Q: What is the target?

A: A sigma factor from Reyranella, possibly just one domain of it. The site is mostly helical, with an adjoining loop.

Q: Here is the target: MTISSIALPAAPTPALCRQWYERHDISAAVGLARRHRQLVVDIAASYAANGRPCSDLIAEGQVGLMRAICRFDPDGGFCFEVCAALHVHAAIFDRVRGRAG

And the starting nanobody: EVQLVESGGGLVQPGGSLRLSCAASGRTSSIYAMGWFRQAPGKGRELVASIIVESGATYYPDSVEGRFTISRDNAKRMVYLQMNSLRAEDTAVYYCAAILRGDDDLNFNYWGQGTQVTVSS

Structure prediction before any mutation:
């Protein structure tokens, strides 16, 4: 680790998920949201014509990330990042297509 | 409803390759995502590849990174899993699974019957 990462070791993602799922530890949910901000930006960029997502796409993706945090089952057979990607893509796709339903 | 049927399993030597196929029928236009899971004897099911239909985005766990590739042929309603550099620990029943749009939980709720892959010398 570098000097810039000397702060207390962050729990790995599976541990944060377990802490949230089992104990409703809000700091674990906040940690998950912060750790995966770049995942949201990267996915939103794939929906932008120039690869630079506007703040609305990022905000919609963040709603998707929060849904994933709330609904993720750590015993469901896949990792949190897959669950997050599924929810983030779905939220942004619904916004872009102006979902009628 | 969506129906999923896997094929392509079999016996292969370590280091070998195998390609699994999953044929989808029924309400296939409603499919949001497809995935391949495996279940080894005495273990739970584990996702080894997934693809989001609209974006083409793919995701893999570290255990198969660089060795497995999910792809799909939308015109034929087929999803494939290319498995290379196979190891004994890849021995499992492999399942195709799908997420449909409109499911609030965005979970893999639709499953095939499975196809056996055995990696043995």
């Amino acid at each position: 680790m570098t000097i810039s990462s000397i702060a207390l070791p962050a729990a790995p993602t599976p541990a944060l998920c377990r802490q949230w799922y089992e104990r409703h530890d809000i700091s674990a949910a906040v940690g998950l949201a912060r750790r995966h901000r770049q995942l949201v930006v990267d996915i939103a960029a794939s929906y932008a014509a120039n690869g630079r997502p506007c703040s609305d796409l990022i905000a919609e993706g963040q709603v998707g990330l929060m849904r994933a945090i709330c609904r993720f089952d750590p015993d469901g057979g896949f990792c949190f990042e897959v669950c997050a990607a599924l929810h983030v893509h779905a939220a942004i796709f619904d916004r872009v297509r102006g979902r009628a339903g | 409803e969506v129906q999923l049927v896997e094929s392509g399993g079999g016996l292969v030597q370590p280091g070998g390759s195998l390609r699994l196929s999953c044929a989808a029928s029924g309400r296939t236009s409603s499919i949001y995502a497809m995935g391949w899971f495996r279940q080894a004897p005495g273990k739970g099911r584990e996702l080894v590849a997934s693809i989001i239909v609209e974006s083409g985005a793919t995701y893999y766990p570290d255990s198969v990174e660089g060795r497995f590739t999910i792809s799909r042929d939308n015109a034929k309603r087929m999803v494939y899993l290319q498995m290379n550099s196979l190891r004994a620990e890849d021995t499992a029943v492999y399942y195709c699974a799908a997420i449909l749009r409109g499911d609030d939980d965005l979970n893999f709720n639709y499953w095939g019957q499975g196809t056996q892959v055995t990696v043995s010398s």

How do they meet?

A: Numbering each chain sequentially, the nanobody's CDRs and framework cover the target's Phe78 and its helical stretch from Val82 to Phe93. All structures and binding outcomes here are computed, not measured. Each design modifies the best so far, the incumbent.

Q: Any binding penalty from threonine in place of the binder's Leu106?

A: Yes, a large predicted penalty. This CDR3 leucine rests against the target's His87. Threonine, shorter and more polar, probably covers it poorly, and no reliable pose emerges.

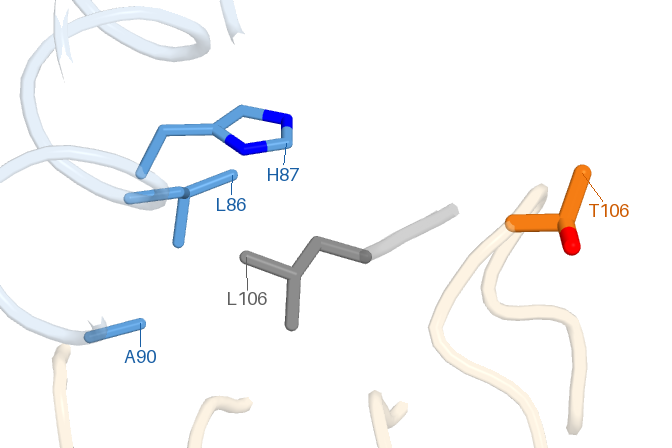
Threonine (orange) in place of Leu106 (gray), overlaid on the earlier pose, with target Leu86, His87 and Ala90 (blue). Throughout, dashed lines are the polar contacts of just the one model drawn; a bond that most other predictions lack is treated as absent in the text.

Q: Is complex formation favoured by glutamine in place of Tyr32, valine in place of Tyr59 and glutamate in place of Asp105?

A: Disfavoured, in the prediction. In the incumbent, CDR1's Tyr32 touches target Leu86 and Ala90 and hydrogen-bonds to their backbone. CDR2's Tyr59 meets Ala85 and hydrogen-bonds to His89, while Asp105 grazes Arg71 and His87. The pose becomes uncertain, perhaps from losing two rings, though no substitution is isolated.

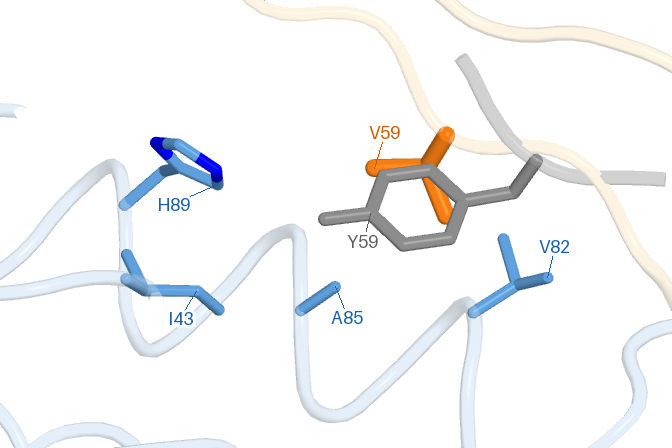
Valine in place of Tyr59, with target Val82, Ala85 and His89.

Q: Is aspartate in place of Ser50 an upgrade?

A: No, a steep predicted downgrade, with no dependable pose. This CDR2 serine just brushes the target's Val82, where a charge is probably costly to bury.

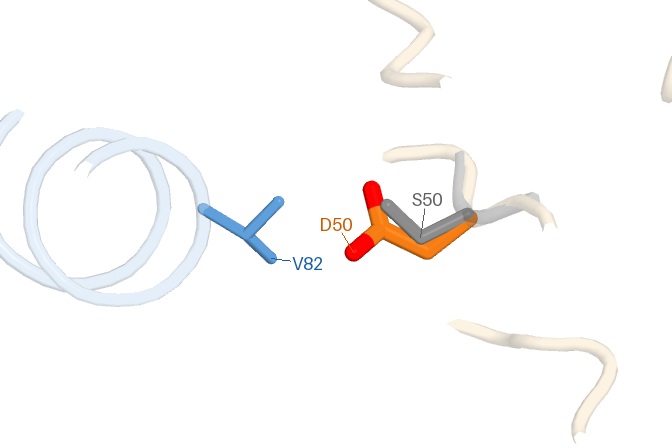
Aspartate in place of Ser50, overlaid on the earlier pose, with target Val82.

Q: Any penalty from leucine in place of Asp104?

A: Yes, a heavy computed one, and the docking is unresolved. CDR3's Asp104 has a backbone hydrogen bond with target Arg71. Leucine removes the negative charge that presumably suits that neighbour.

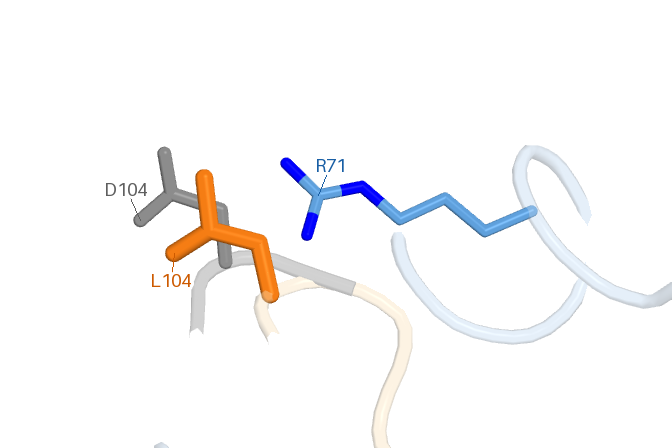
Leucine in place of Asp104, with target Arg71.

Q: Does phenylalanine in place of both Tyr32 and Tyr59, with lysine in place of Gly102, favour the complex?

A: It is predicted to be strongly disfavoured, with no settled pose. Both hydrogen-bonding hydroxyls go, and a flexible CDR3 glycine without steady contacts becomes charged. Their effects cannot be separated.

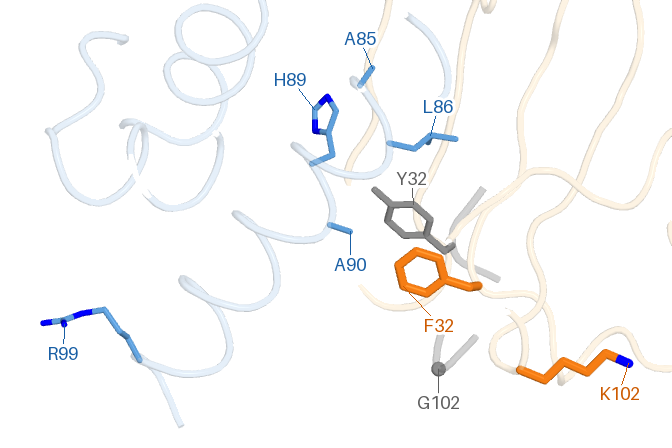
Phenylalanine in place of Tyr32 and lysine in place of Gly102, with target Leu86, Ala90 and Arg99.

Q: Is arginine in place of Glu54 an upgrade?

A: No, a large modelled downgrade. CDR2's Glu54 lies against the target's Phe93. Added length or reversed charge may explain why no convincing pose remains.

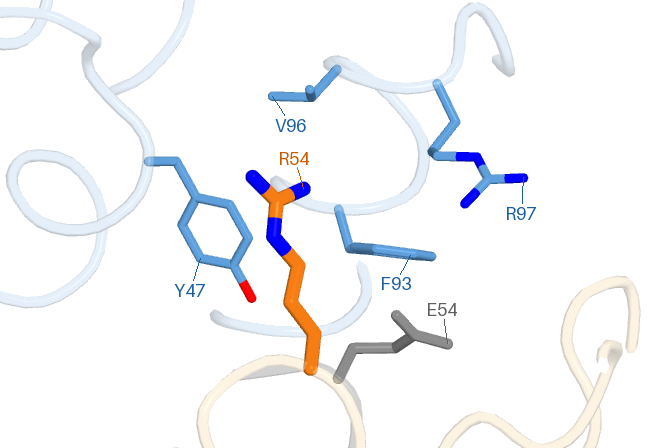
Arginine in place of Glu54, with target Phe93 and Arg97.

Q: Any penalty from phenylalanine in place of Ile52?

A: Yes, a severe one is predicted. This CDR2 isoleucine fits against target Leu86 and His89. A ring may be too bulky there, and the placement becomes unreliable.

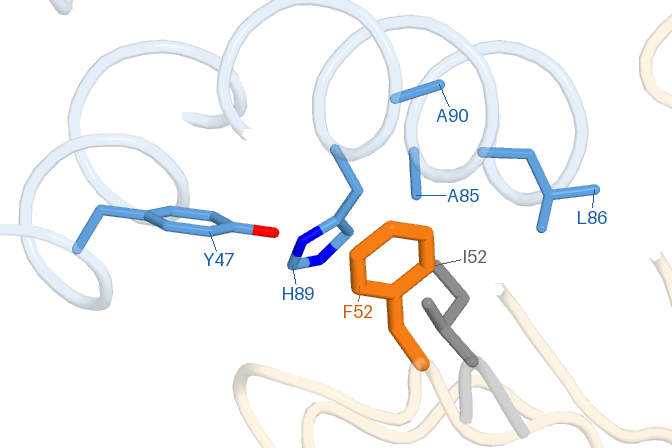
Phenylalanine in place of Ile52, with target Leu86 and His89.

Q: Is the complex favoured by glutamine in place of Tyr32, arginine in place of Ala33 and asparagine in place of Ala57?

A: Strongly disfavoured, by prediction, with no trustworthy pose. The alanines skim target Leu86 and His89 respectively. Larger polar groups might crowd them, but Tyr32's ring disappears too.

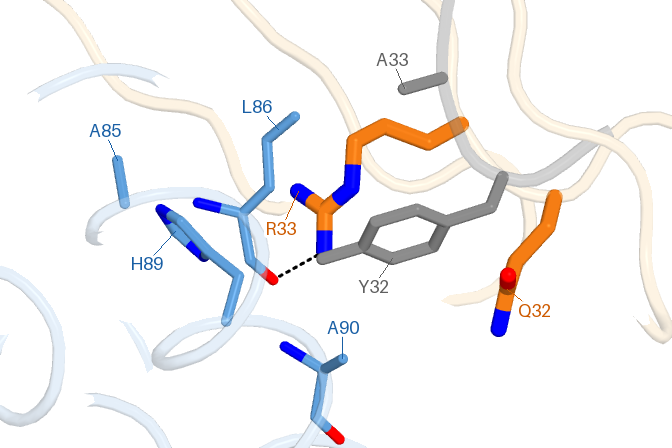
Glutamine in place of Tyr32 and arginine in place of Ala33, with target Leu86, His89 and Ala90.

Q: Is valine in place of Glu54 an upgrade?

A: No, a predicted downgrade, though milder than arginine's. The pose is again uncertain, so hydrophobicity alone seems insufficient beside target Phe93. Glutamate's reach or charge may matter.

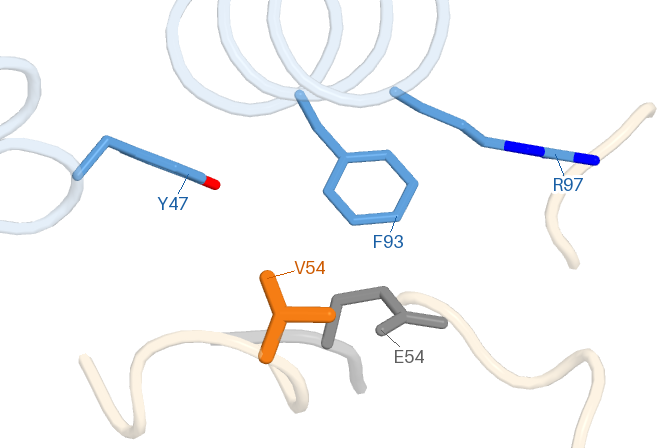
Valine in place of Glu54, with target Phe93 and Arg97.

Q: Any penalty from histidine in place of Phe108?

A: Yes, a large computed penalty, without a credible pose. CDR3's Phe108 leans on target Phe78, which probably prefers a nonpolar ring.

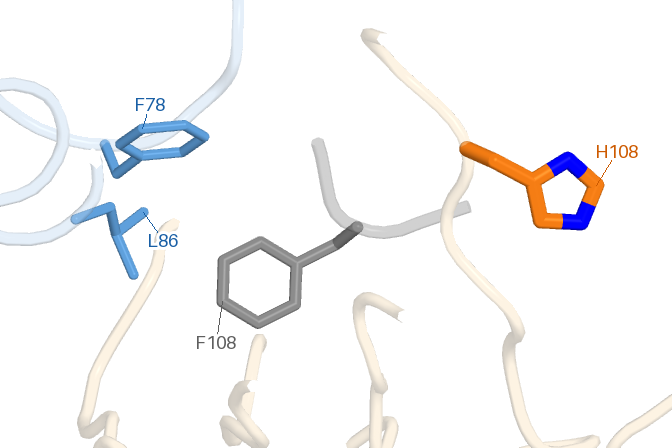
Histidine in place of Phe108, overlaid on the earlier pose, with target Phe78 and Leu86.

Q: Is the complex favoured by tryptophan in place of Val53, arginine in place of Leu100 and proline in place of Asp105?

A: Favoured, in the prediction, and this becomes the incumbent. Where aspartate hardly touches, Pro105 nestles against target Leu86, His87 and Ala90. Positions 53 and 100 make no steady contact before or after.

The binder's Asp104 gains a salt bridge to Arg71, Leu106 reaches Phe78, and framework Pro61 meets Cys79, while Tyr32, Ile52 and Ile99 lose their packing on Leu86. Proline may brace CDR3, but the credit belongs to the trio.

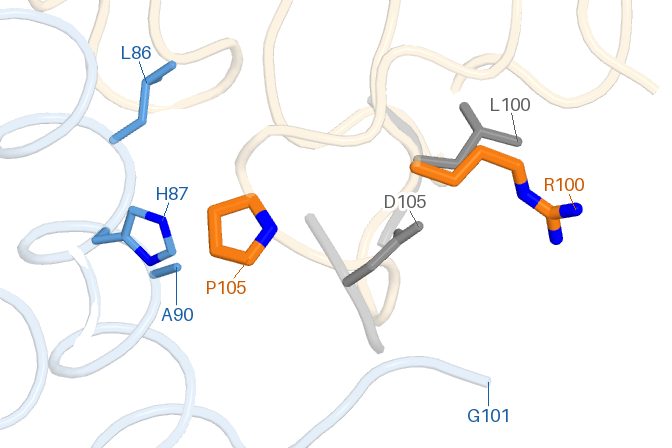
Proline in place of Asp105 and arginine in place of Leu100, the old binder overlaid on the new pose, with target Leu86, His87 and Ala90.

Q: Is valine in place of Pro105 an upgrade?

A: No, a sharp predicted downgrade. Valine lies against target Arg71 instead of Leu86, His87 and Ala90. The new contacts of binder Pro61, Asp104 and Leu106 vanish, although Ile52 regains Leu86 and Arg101 pairs with target Asp94. This suggests proline's backbone constraint matters.

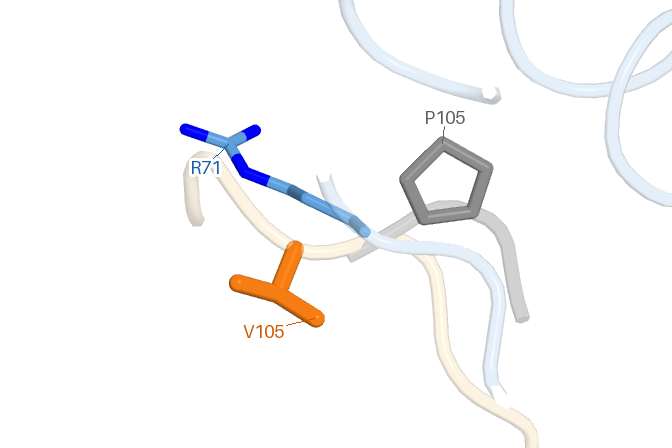
Valine in place of Pro105, the old binder overlaid on the new pose, with target Arg71.

Q: Any penalty from leucine in place of Ile52, asparagine in place of Gly102 and glutamine in place of Leu106?

A: Yes, a large modelled penalty, and no firm pose. The incumbent's Ile52 touches target His89, Gly102 has no steady partner, and Leu106 spans Phe78, Cys83, Leu86 and His87. Polarity in that largely greasy patch is a plausible, unisolated cause.

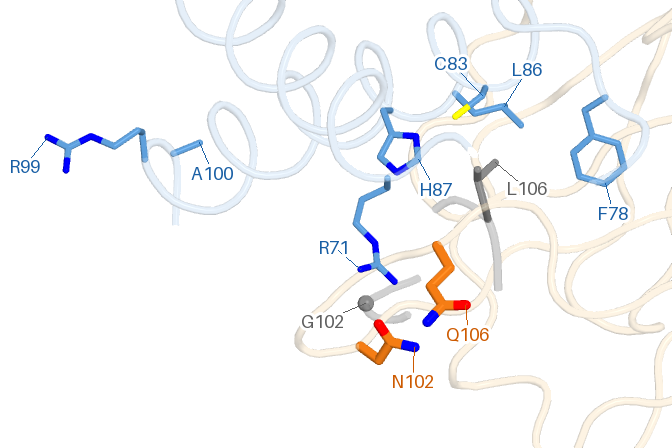
Glutamine in place of Leu106 and asparagine in place of Gly102, with target Phe78, Cys83, Leu86 and His87.

Q: Does aspartate in place of Tyr32 favour the complex?

A: It is predicted to be heavily disfavoured, with the pose in doubt. Tyr32 now covers target His89 and Ala90, which a short, charged side chain probably cannot do.

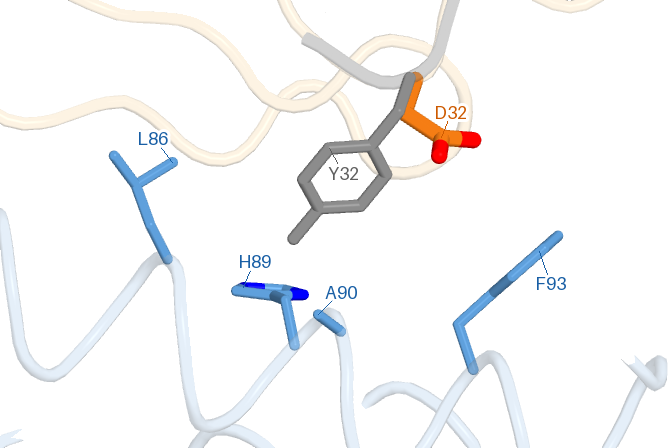
Aspartate in place of Tyr32, overlaid on the earlier pose, with target His89 and Ala90.

Q: Is tryptophan in place of Tyr32, with histidine in place of Tyr59 and aspartate in place of Gly102, an upgrade?

A: No, a major computed downgrade, lacking a reliable pose. The incumbent's Tyr59 spans target Val82, Ala85 and His89. A smaller ring there, a larger one at 32 or the new charge could each contribute.

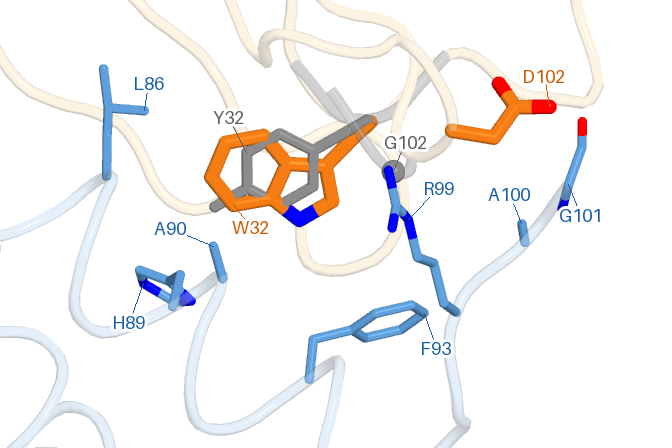
Tryptophan in place of Tyr32 and aspartate in place of Gly102, overlaid on the earlier pose, with target His89, Ala90 and Arg99.

Q: Any penalty from phenylalanine in place of Tyr32 alone?

A: None; it's a predicted bonus, and is carried forward. The hydrogen bonds to the target backbone go, but the ring keeps His89 and Ala90 and adds Phe93. Packing apparently outweighs the hydroxyl here, which the earlier triple substitution in a different background could not reveal.

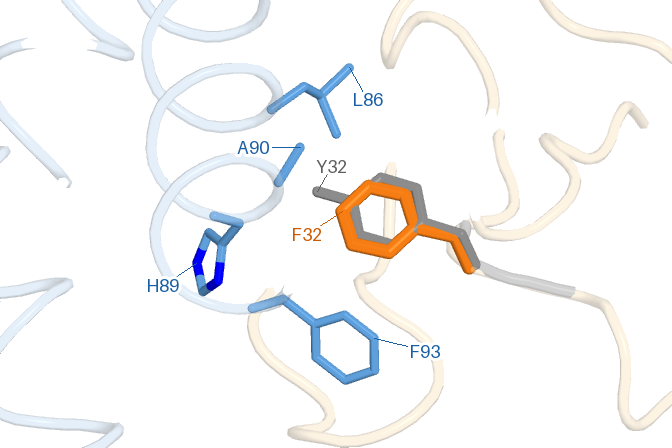
Phenylalanine in place of Tyr32, with target His89, Ala90 and Phe93.

Q: Is the complex favoured by valine in place of Ile99?

A: Favoured, by prediction, giving a new incumbent. Neither side chain at this CDR3 position steadily touches the target, but the binder's Phe108 gains contact with target Leu86. The smaller residue may let the loop settle.

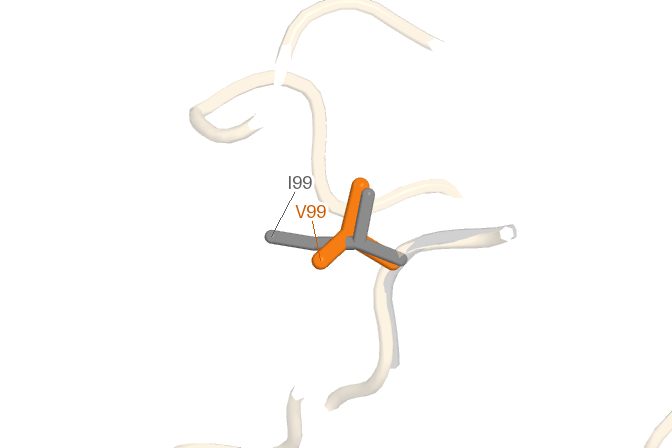
Valine in place of Ile99, with no target residue close enough to draw.

Q: Is phenylalanine in place of Ala33, with leucine in place of Arg101 and tryptophan in place of Phe108, an upgrade?

A: No, a large predicted downgrade. Phe33 gains packing on target Leu86 and His89, and Leu101 keeps Phe93 and adds Arg97. But Trp108 holds only Phe78, losing Leu86; binder Pro105 loses Ala90, and Leu106 loses Leu86 and His87. Added bulk may displace CDR3.

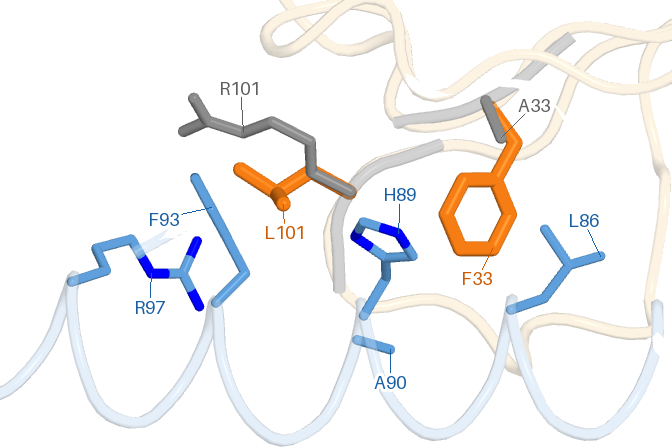
Leucine in place of Arg101 and phenylalanine in place of Ala33, with target Leu86, His89, Phe93 and Arg97.

Q: Which design is best overall?

A: The one carrying Phe32, Trp53, Val99, Arg100 and Pro105. Its modelled interface is confident, and it is predicted to bind far better than the start.

Its sequence is: EVQLVESGGGLVQPGGSLRLSCAASGRTSSIFAMGWFRQAPGKGRELVASIIWESGATYYPDSVEGRFTISRDNAKRMVYLQMNSLRAEDTAVYYCAAVRRGDDPLNFNYWGQGTQVTVSS

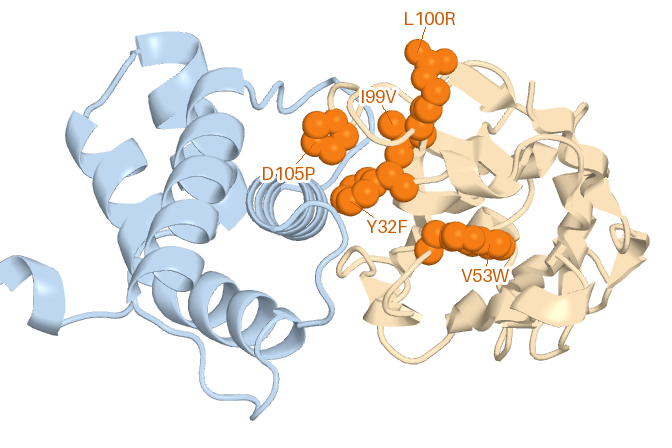
The final complex, target pale blue and binder pale orange, with side chains that differ from the start as orange spheres.

Q: What does this target want from a binder?

A: The predictions favour nonpolar cover from Phe78 to Phe93. In CDR3, that means rigid Pro105 against target Leu86, His87 and Ala90, with Leu106 and Phe108 on Phe78 and Leu86. Acidic Asp104 pairs with target Arg71, and valine suits binder position 99.

Around the target's His89 and Phe93, they favour Phe32 and retaining Ile52, Glu54 and Tyr59. Framework Phe37 and Leu47 also cover Phe78, with Leu47 hydrogen-bonding to Gly77 backbone to backbone.

They argue against aspartate at binder positions 32 or 50, polar replacements at 106 or 108, a bulky ring at 52, losing the acids at 54 or 104, and new contacts that cost CDR3 its hold.